# Designing a minibinder for an RNA-binding protein from Nitrososphaeria

Target sequence: MSYSVSFDNVQNSLDSFSNQMKQLETSREALIKETREVISLCSKSIILLHNNKIQEAETLLIDSSILIKKLKDYVICDLDRYLWPAEQEYVEAFILKEIVENKPILSSHEDLNVSLNSYVTGLLDCIGEIKRMIYDNLRKNNYDFSLSLFEIMQYIYDLIYPFAFYDNIVSGIRKKLDVSKRIMEDVRITMTEEYRRNVFLNKFKSISENSVSP

Starting binder sequence: NDDDDDDQLDYSQQTKRERYVEFAEIFGASPEVIAAVRAVAENPDLSDEEVEKAFDAIMDQADEEASQ

Backbone model:
């Protein structure tokens, strides 16, 4: 009796393991490459939005959404986390576009087809881009639009703030909330000074019109 | 306005650039690669576009070395 133990079942399991490892490796490589492309497209879209090139930004975001959908077909096991950096950038870019377009309703995570974690962290990152847009509009004397942007920023923060409690589950949410709070405090100071400046200028203009001006 | 200089990182740039480090960590990069990515991400002298290009170069080189 040359062999008392069969390894056929062991070999079948190891063949299954080998096949799964090949699939995971192929999926991981595709995810690494294409996730970076999505991030690049979304970053370029954000730059275009700050330059009022909304249609060009939308084209890049359509391309981004197509790539994200394609990449979801590669997700097996726990590889969905490889999408999160791309989803977060996509949420940031897409929500910023909707804000610039003055949409009456902002998209949900379901509308964007992204994970809830990426949706929350992407919304918080959007606060930083809204700050830049506020300051650009203040330089252009667009105070009313700047105020509406600040109200949106405040509302995003207030809705997400209670979830700081979950920092041990959603890594980095407390840090992003702390950054967002600093941003809002800085913007509030600037908006208050701009309001006071406008009140002063209106009084000065009224006085100048009622008197003999040099 | 003194609060948003193109040559300095503000809070939103700092948070956004940390995404490159998070990406490297999620994809299992070596400590040396993560340190290189962090050095690029935290560099205030680089534009956001330059950071992206440097990040891509670091990750591409790391993939090539892993293939050998």
């Amino acid at each position: 009796m040359s062999y008392s133990v069969s390894f056929d079942n062991v070999q079948n399991s190891l063949d299954s393991f080998s096949n799964q490892m090949k699939q995971l490796e192929t999926s991981r490589e595709a995810l690494i490459k294409e996730t970076r492309e999505v991030i690049s497209l979304c970053s370029k879209s954000i730059i275009l939005l700050h330059n009022n090139k909304i249609q060009e930004a939308e084209t890049l975001l359509i391309d981004s959404s197509i790539l994200i959908k394609k990449l979801k077909d590669y997700v097996i096991c726990d590889l969905d986390r490889y999408l999160w950096p791309a989803e977060q950038e996509y949420v940031e870019a897409f929500i910023l576009k909707e804000i610039v377009e003055n949409k009456p309703i902002l998209s949900s995570h379901e509308d964007l087809n992204v994970s809830l974690n990426s949706y929350v962290t992407g919304l918080l990152d959007c606060i930083g881009e809204i700050k830049r847009m506020i300051y650009d509009n203040l330089r252009k004397n667009n105070y009313d639009f700047s105020l509406s942007l600040f109200e949106i920023m405040q509302y995003i923060y207030d809705l997400i703030y209670p979830f700081a409690f979950y920092d041990n589950i959603v890594s980095g949410i407390r840090k992003k909330l702390d950054v967002s709070k600093r941003i809002m405090e800085d913007v509030r100071i600037t908006m208050t000074e701009e309001y006071r400046r406008n009140v002063f200028l209106n009084k000065f203009k009224s006085i100048s019109e009622n008197s003999v001006s040099p | 306005n003194d609060d948003d200089d193109d040559d300095q990182l503000d809070y939103s740039q700092q948070t956004k650039r940390e995404r490159y480090v998070e990406f490297a960590e999620i994809f299992g990069a070596s400590p040396e690669v993560i340190a290189a990515v962090r050095a690029v991400a935290e560099n205030p002298d680089l534009s956001d576009e330059e950071v992206e290009k440097a990040f891509d170069a670091i990750m591409d080189q790391a993939d090539e070395e892993a293939s050998q």

Every structure and binding outcome here is computed, not measured.

## The N-terminal loop and helix 1

Round 1. With tyrosine in place of binder Asn1 and asparagine in place of Asp4, would you call the result a stronger or weaker binder?

Prediction: Neither; comparable to before. Both positions lie in a loop and make no lasting contact with the target, before or after. The starting design remains the running best.

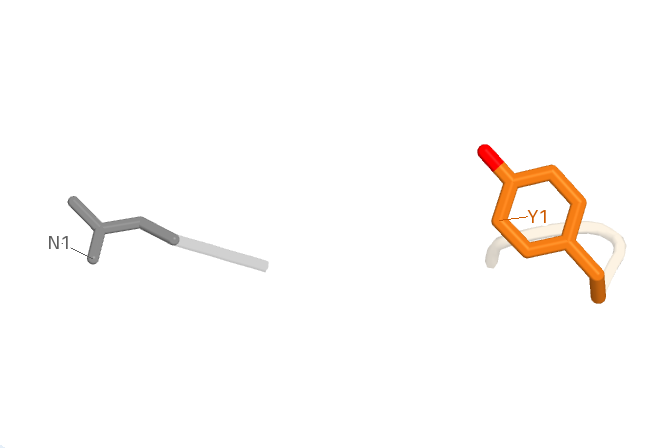
Tyrosine in place of binder Asn1 is overlaid with the old side chain gray and the new orange; target residues, blue in other close-ups, are too distant to appear. In every panel, a dashed line is a polar contact in that particular model; a bond that most other predictions lack is treated as absent in the text.

Round 2. Up, down, or flat: binding with tryptophan in place of binder Arg19?

Prediction: Down. On helix 1, arginine forms salt bridges with target Glu89 and Asp125. Tryptophan cannot be placed reliably, but a bulky, neutral ring probably suits this acidic patch poorly.

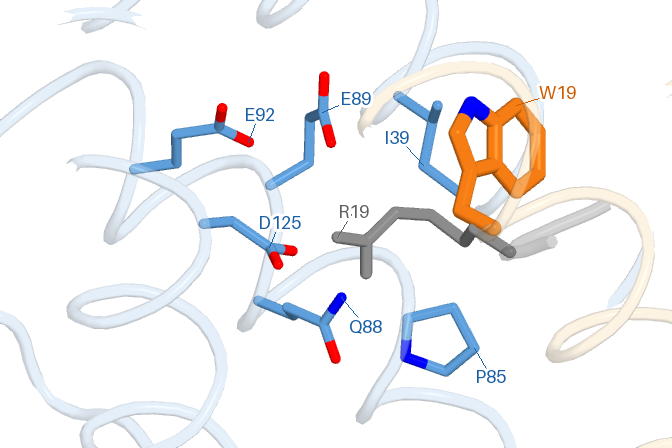
Tryptophan in place of binder Arg19 appears with target Glu89, Glu92 and Asp125.

Round 3. With glutamine in place of binder Phe23 and phenylalanine in place of Met59, would binding be weaker than the running best, or stronger?

Prediction: Probably neither; roughly equal. Phe23 rests against target Thr35, Arg36, Ile39 and Pro85, while glutamine keeps only Pro85. Position 59, on helix 3, grazes target Arg36 either way. The contacts do not explain why the lost packing is tolerated.

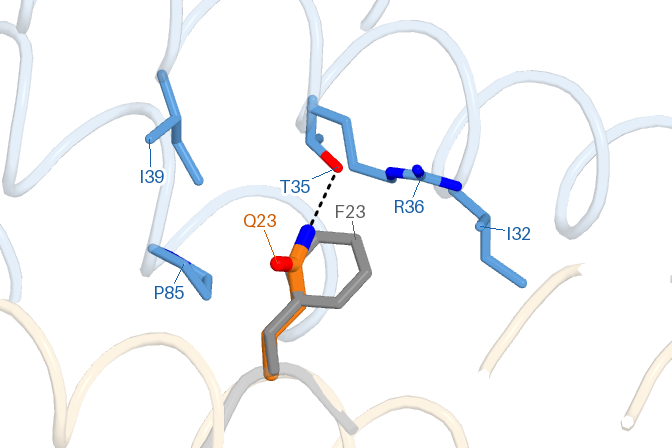
Glutamine in place of binder Phe23 appears with target Thr35, Arg36, Ile39 and Pro85.

Round 4. Would a binder with tryptophan in place of Tyr11 outcompete the running best?

Prediction: Plausibly not; they look evenly matched. This helix 1 position keeps touching target Arg182 and trades Ile183 for Val179, suggesting that either ring can cover this surface.

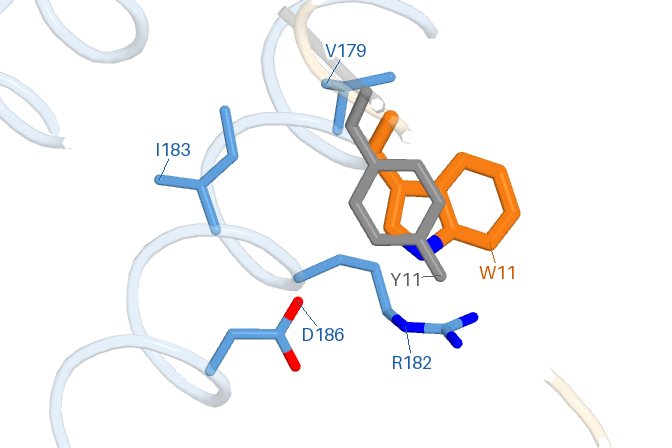
Tryptophan in place of binder Tyr11 appears with target Val179, Arg182 and Ile183.

Round 5. With glycine in place of binder Asp6 and tyrosine in place of Phe23, is the result a stronger or weaker binder?

Prediction: Much stronger. Tyrosine retains the packing against target Ile39 and Pro85, gives up Thr35 and Arg36, and adds hydrogen bonds to Gln88 and Glu89. Its hydroxyl is the likely explanation, since loop position 6 makes no lasting contact, though the changes are not tested separately. Both carry forward into the running best.

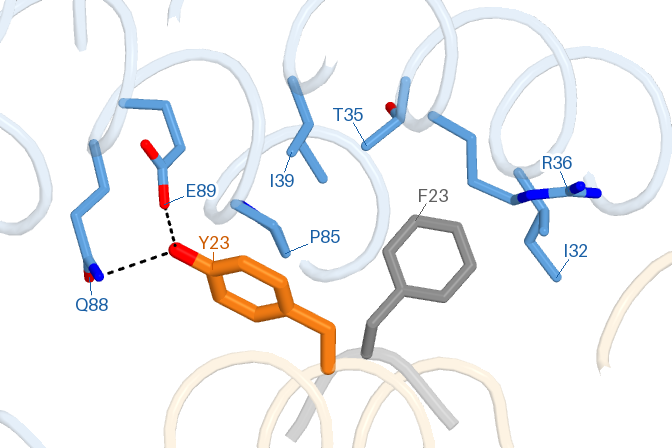
Tyrosine in place of binder Phe23 appears with target Ile39, Pro85, Gln88 and Glu89.

## Across helices 1 and 3

Round 6. Up, down, or flat: binding with histidine in place of binder Arg19 and glutamate in place of Asp60?

Prediction: Sharply down. Arg19 now pairs with target Glu89, Glu92 and Asp125, and binder Asp60 with target Arg36. The variant has no dependable pose. Glutamate preserves its position's charge, so the short, mostly neutral histidine is the likelier culprit, but either could contribute.

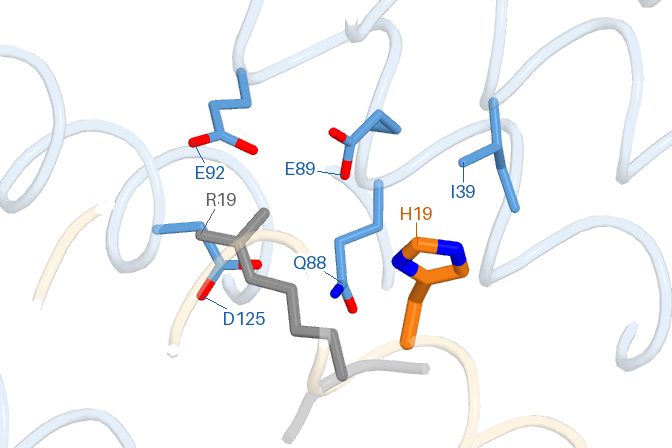
Histidine in place of binder Arg19 appears with target Glu89, Glu92 and Asp125.

Round 7. With glutamate in place of binder Lys53 and tyrosine in place of Met59, would binding be weaker than the running best, or stronger?

Prediction: Stronger, most likely. On helix 3, position 53 has no steady partner, and tyrosine lies against target Arg36 as methionine does. Elsewhere, binder Ser12, Lys16 and Tyr20 gain packing against target Ile183, Glu129 and Ile39, respectively, while some other contacts disappear. Neither change can take sole credit, and both carry forward.

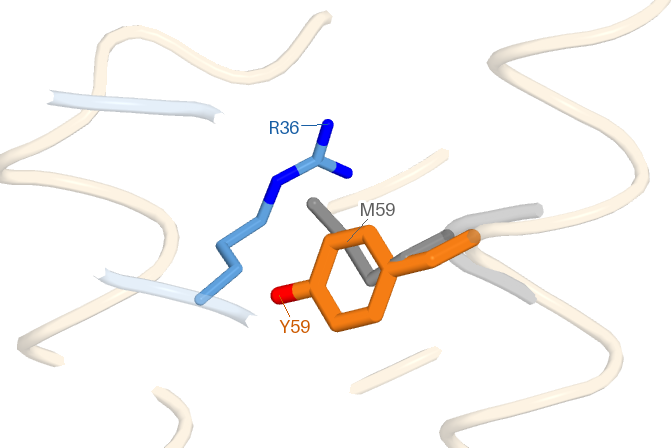
Tyrosine in place of binder Met59 appears with target Arg36, the old binder overlaid on the new pose.

Round 8. Would a binder with alanine in place of Asp63 outcompete the running best?

Prediction: No, plausibly it would lose by a wide margin. Asp63, on helix 3, forms a salt bridge with target Arg36, whereas alanine makes no lasting contact. That charge pairing appears important.

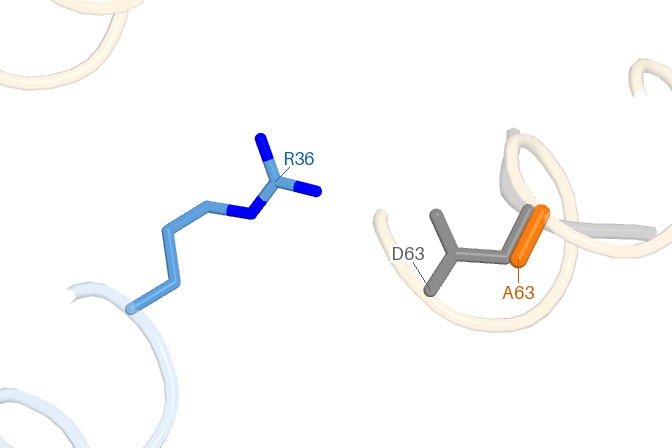
Alanine in place of binder Asp63 appears with target Arg36.

Round 9. With alanine in place of binder Asp48, would you call the result a stronger or weaker binder?

Prediction: Neither; comparable to before. This helix 3 position loses its salt bridge to target Arg132 but still touches Ile47, so this bridge seems dispensable. The running best keeps aspartate.

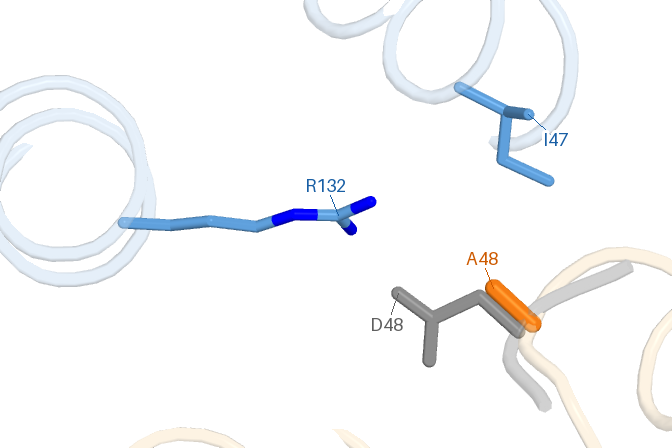
Alanine in place of binder Asp48 appears with target Ile47 and Arg132.

## Around the target's acidic patch

Round 10. Up, down, or flat: binding with glutamate in place of binder Lys16 and phenylalanine in place of Arg19?

Prediction: Far down. Lys16 pairs with target Glu92 and Glu129, one helical turn from binder Arg19 and its acidic partners. No reliable pose emerges. Reversing one positive charge and removing the other probably spoils the match, though their shares are unknown.

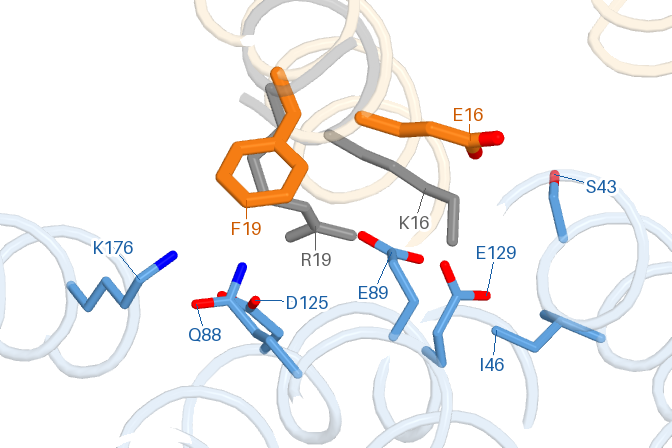
Glutamate in place of binder Lys16 and phenylalanine in place of Arg19 are overlaid on the earlier pose with target Glu89, Asp125 and Glu129.

Round 11. With asparagine in place of binder Lys16 and glutamate in place of Asp48, would binding be weaker than the running best, or stronger?

Prediction: Much weaker, most likely. Asparagine replaces the salt bridges to target Glu92 and Glu129 with a hydrogen bond to Glu129. Binder Glu48 touches target Ile47 but misses Arg132. Because losing that bridge is tolerated in round 9, suspicion falls mainly on the missing lysine.

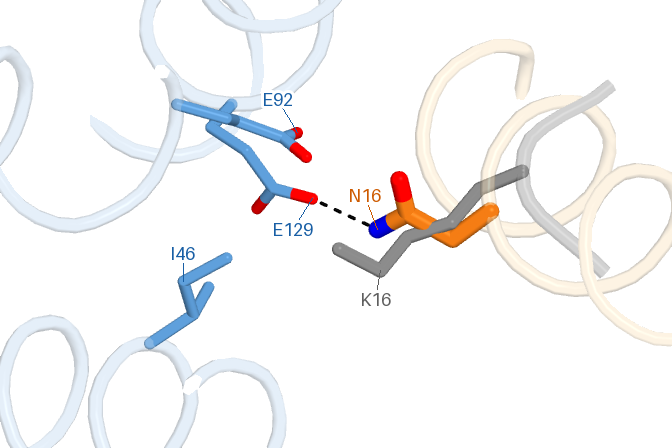
Asparagine in place of binder Lys16 appears with target Ile46, Glu92 and Glu129.

Round 12. Would a binder with lysine in place of Arg19 outcompete the running best?

Prediction: Plausibly not; they look evenly matched. Lysine preserves the salt bridges to target Glu89, Glu92 and Asp125, suggesting that a positive charge on a long side chain is what counts. Arginine stays.

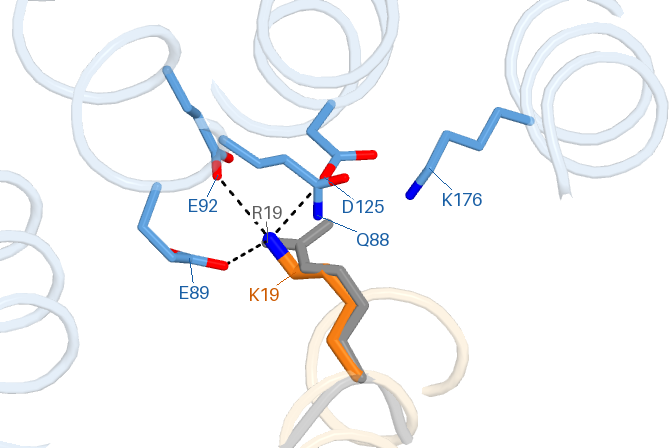
Lysine in place of binder Arg19 appears with target Glu89, Glu92 and Asp125.

Round 13. With tyrosine in place of binder Arg19, is the result a stronger or weaker binder?

Prediction: Much weaker. The pose is too uncertain to assign new contacts. A hydroxyl can donate a hydrogen bond, but apparently cannot replace arginine's charge among the target's carboxylates.

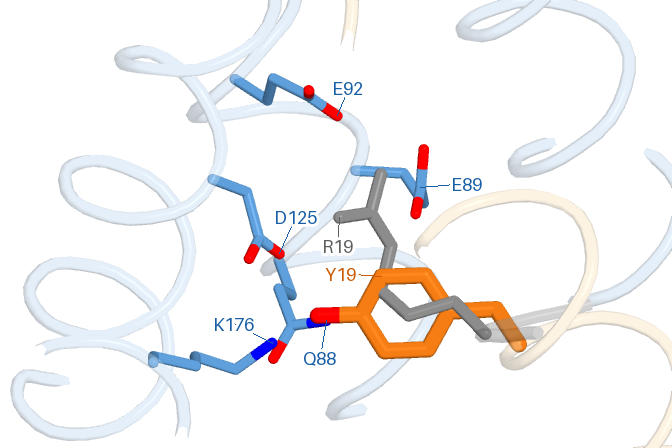
Tyrosine in place of binder Arg19 is overlaid on the earlier pose with target Glu89, Glu92 and Asp125.

Round 14. Up, down, or flat: binding with methionine in place of binder Thr15?

Prediction: Down. On helix 1, threonine touches target Val179, and methionine also reaches Asp125 and Ser180. Its neighbours rearrange: binder Glu18 gains a salt bridge to target Lys175, but binder Asp10 loses one to target Lys131, and binder Ser12 leaves target Ile183. The longer side chain may disturb the local fit.

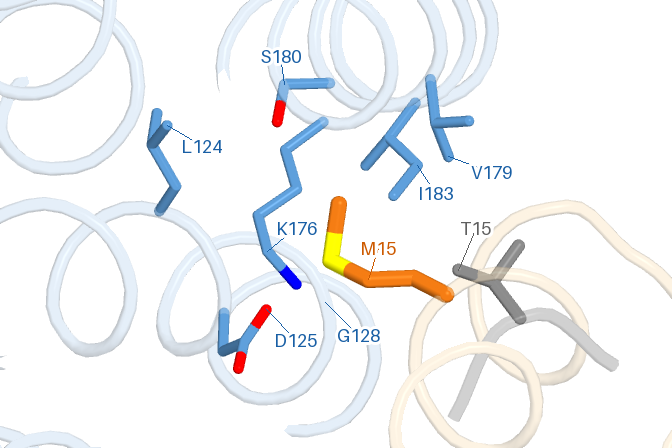
Methionine in place of binder Thr15 appears with target Asp125, Val179 and Ser180.

## Along the target helix from Ile39 to Lys44

Round 15. With leucine in place of binder Glu52, would binding be weaker than the running best, or stronger?

Prediction: Stronger, most likely. Both side chains lie against target Ser43 and Lys44, although leucine gives up a hydrogen bond to that serine. Burying a nonpolar group at this helix 3 position may cost less than stripping water from a carboxylate. Leucine carries forward.

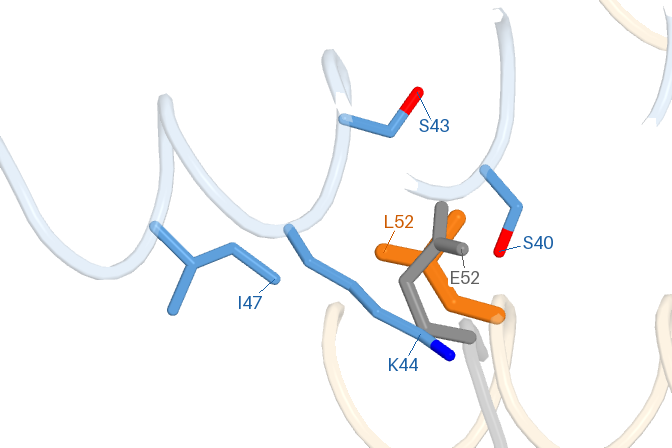
Leucine in place of binder Glu52 appears with target Ser40, Ser43, Lys44 and Ile47.

Round 16. Would a binder with leucine in place of Tyr23 and methionine in place of Leu52 outcompete the running best?

Prediction: No, plausibly it would lose heavily. Leu23 touches only target Pro85, forfeiting the packing against Ile39 and the hydrogen bonds to Gln88 and Glu89. Binder Met52 keeps target Ser43 but loses Lys44. Both changes thin the interface, so either may contribute.

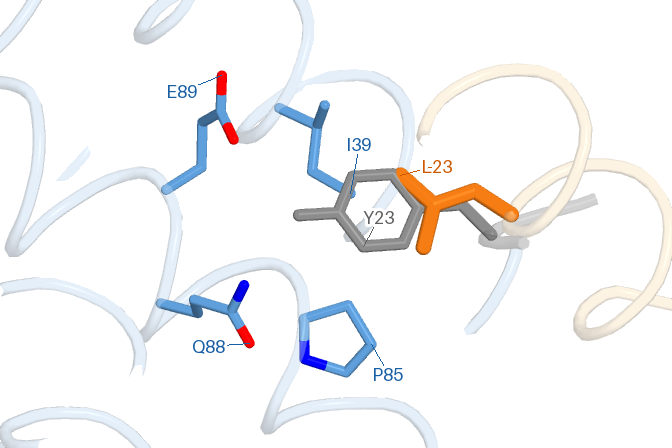
Leucine in place of binder Tyr23 appears with target Ile39, Pro85, Gln88 and Glu89.

## The whole interface

The overall best comes from round 15 and is predicted to bind far better than the start, with a confidently modelled interface. Its new residues are Gly6, Tyr23, Leu52, Glu53 and Tyr59.

Final binder sequence: NDDDDGDQLDYSQQTKRERYVEYAEIFGASPEVIAAVRAVAENPDLSDEEVLEAFDAIYDQADEEASQ

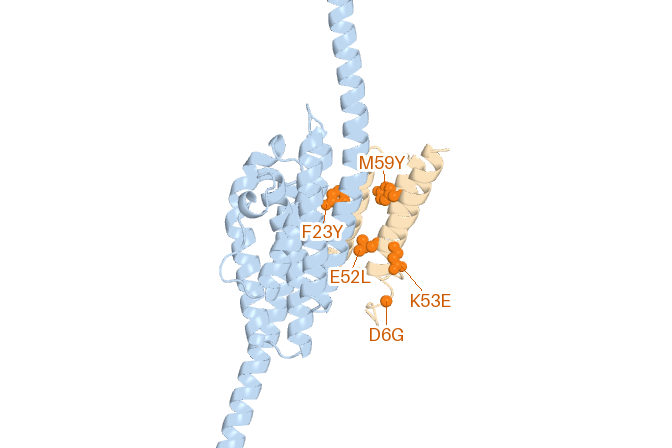
The final complex shows the target in pale blue and the binder in pale orange, with side chains that differ from the start as orange spheres.

On binder helix 1, the predictions favor long, positive side chains facing target Glu89, Glu92, Asp125 and Glu129: lysine at 16, and arginine or lysine at 19. They also favor designs with tyrosine at 23, which combines packing against target Ile39 and Pro85 with hydrogen bonds to Gln88 and Glu89.

On helix 3, they favor nonpolar leucine at 52 against target Ser43 and Lys44, and negatively charged aspartate at 63 against target Arg36, possibly helped by tyrosine at 59. Binder position 11 tolerates tryptophan, and 48 tolerates alanine.

The predictions argue against aromatic residues at binder position 19, methionine at 15, alanine at 63 and, less certainly, removing the positive charge at 16.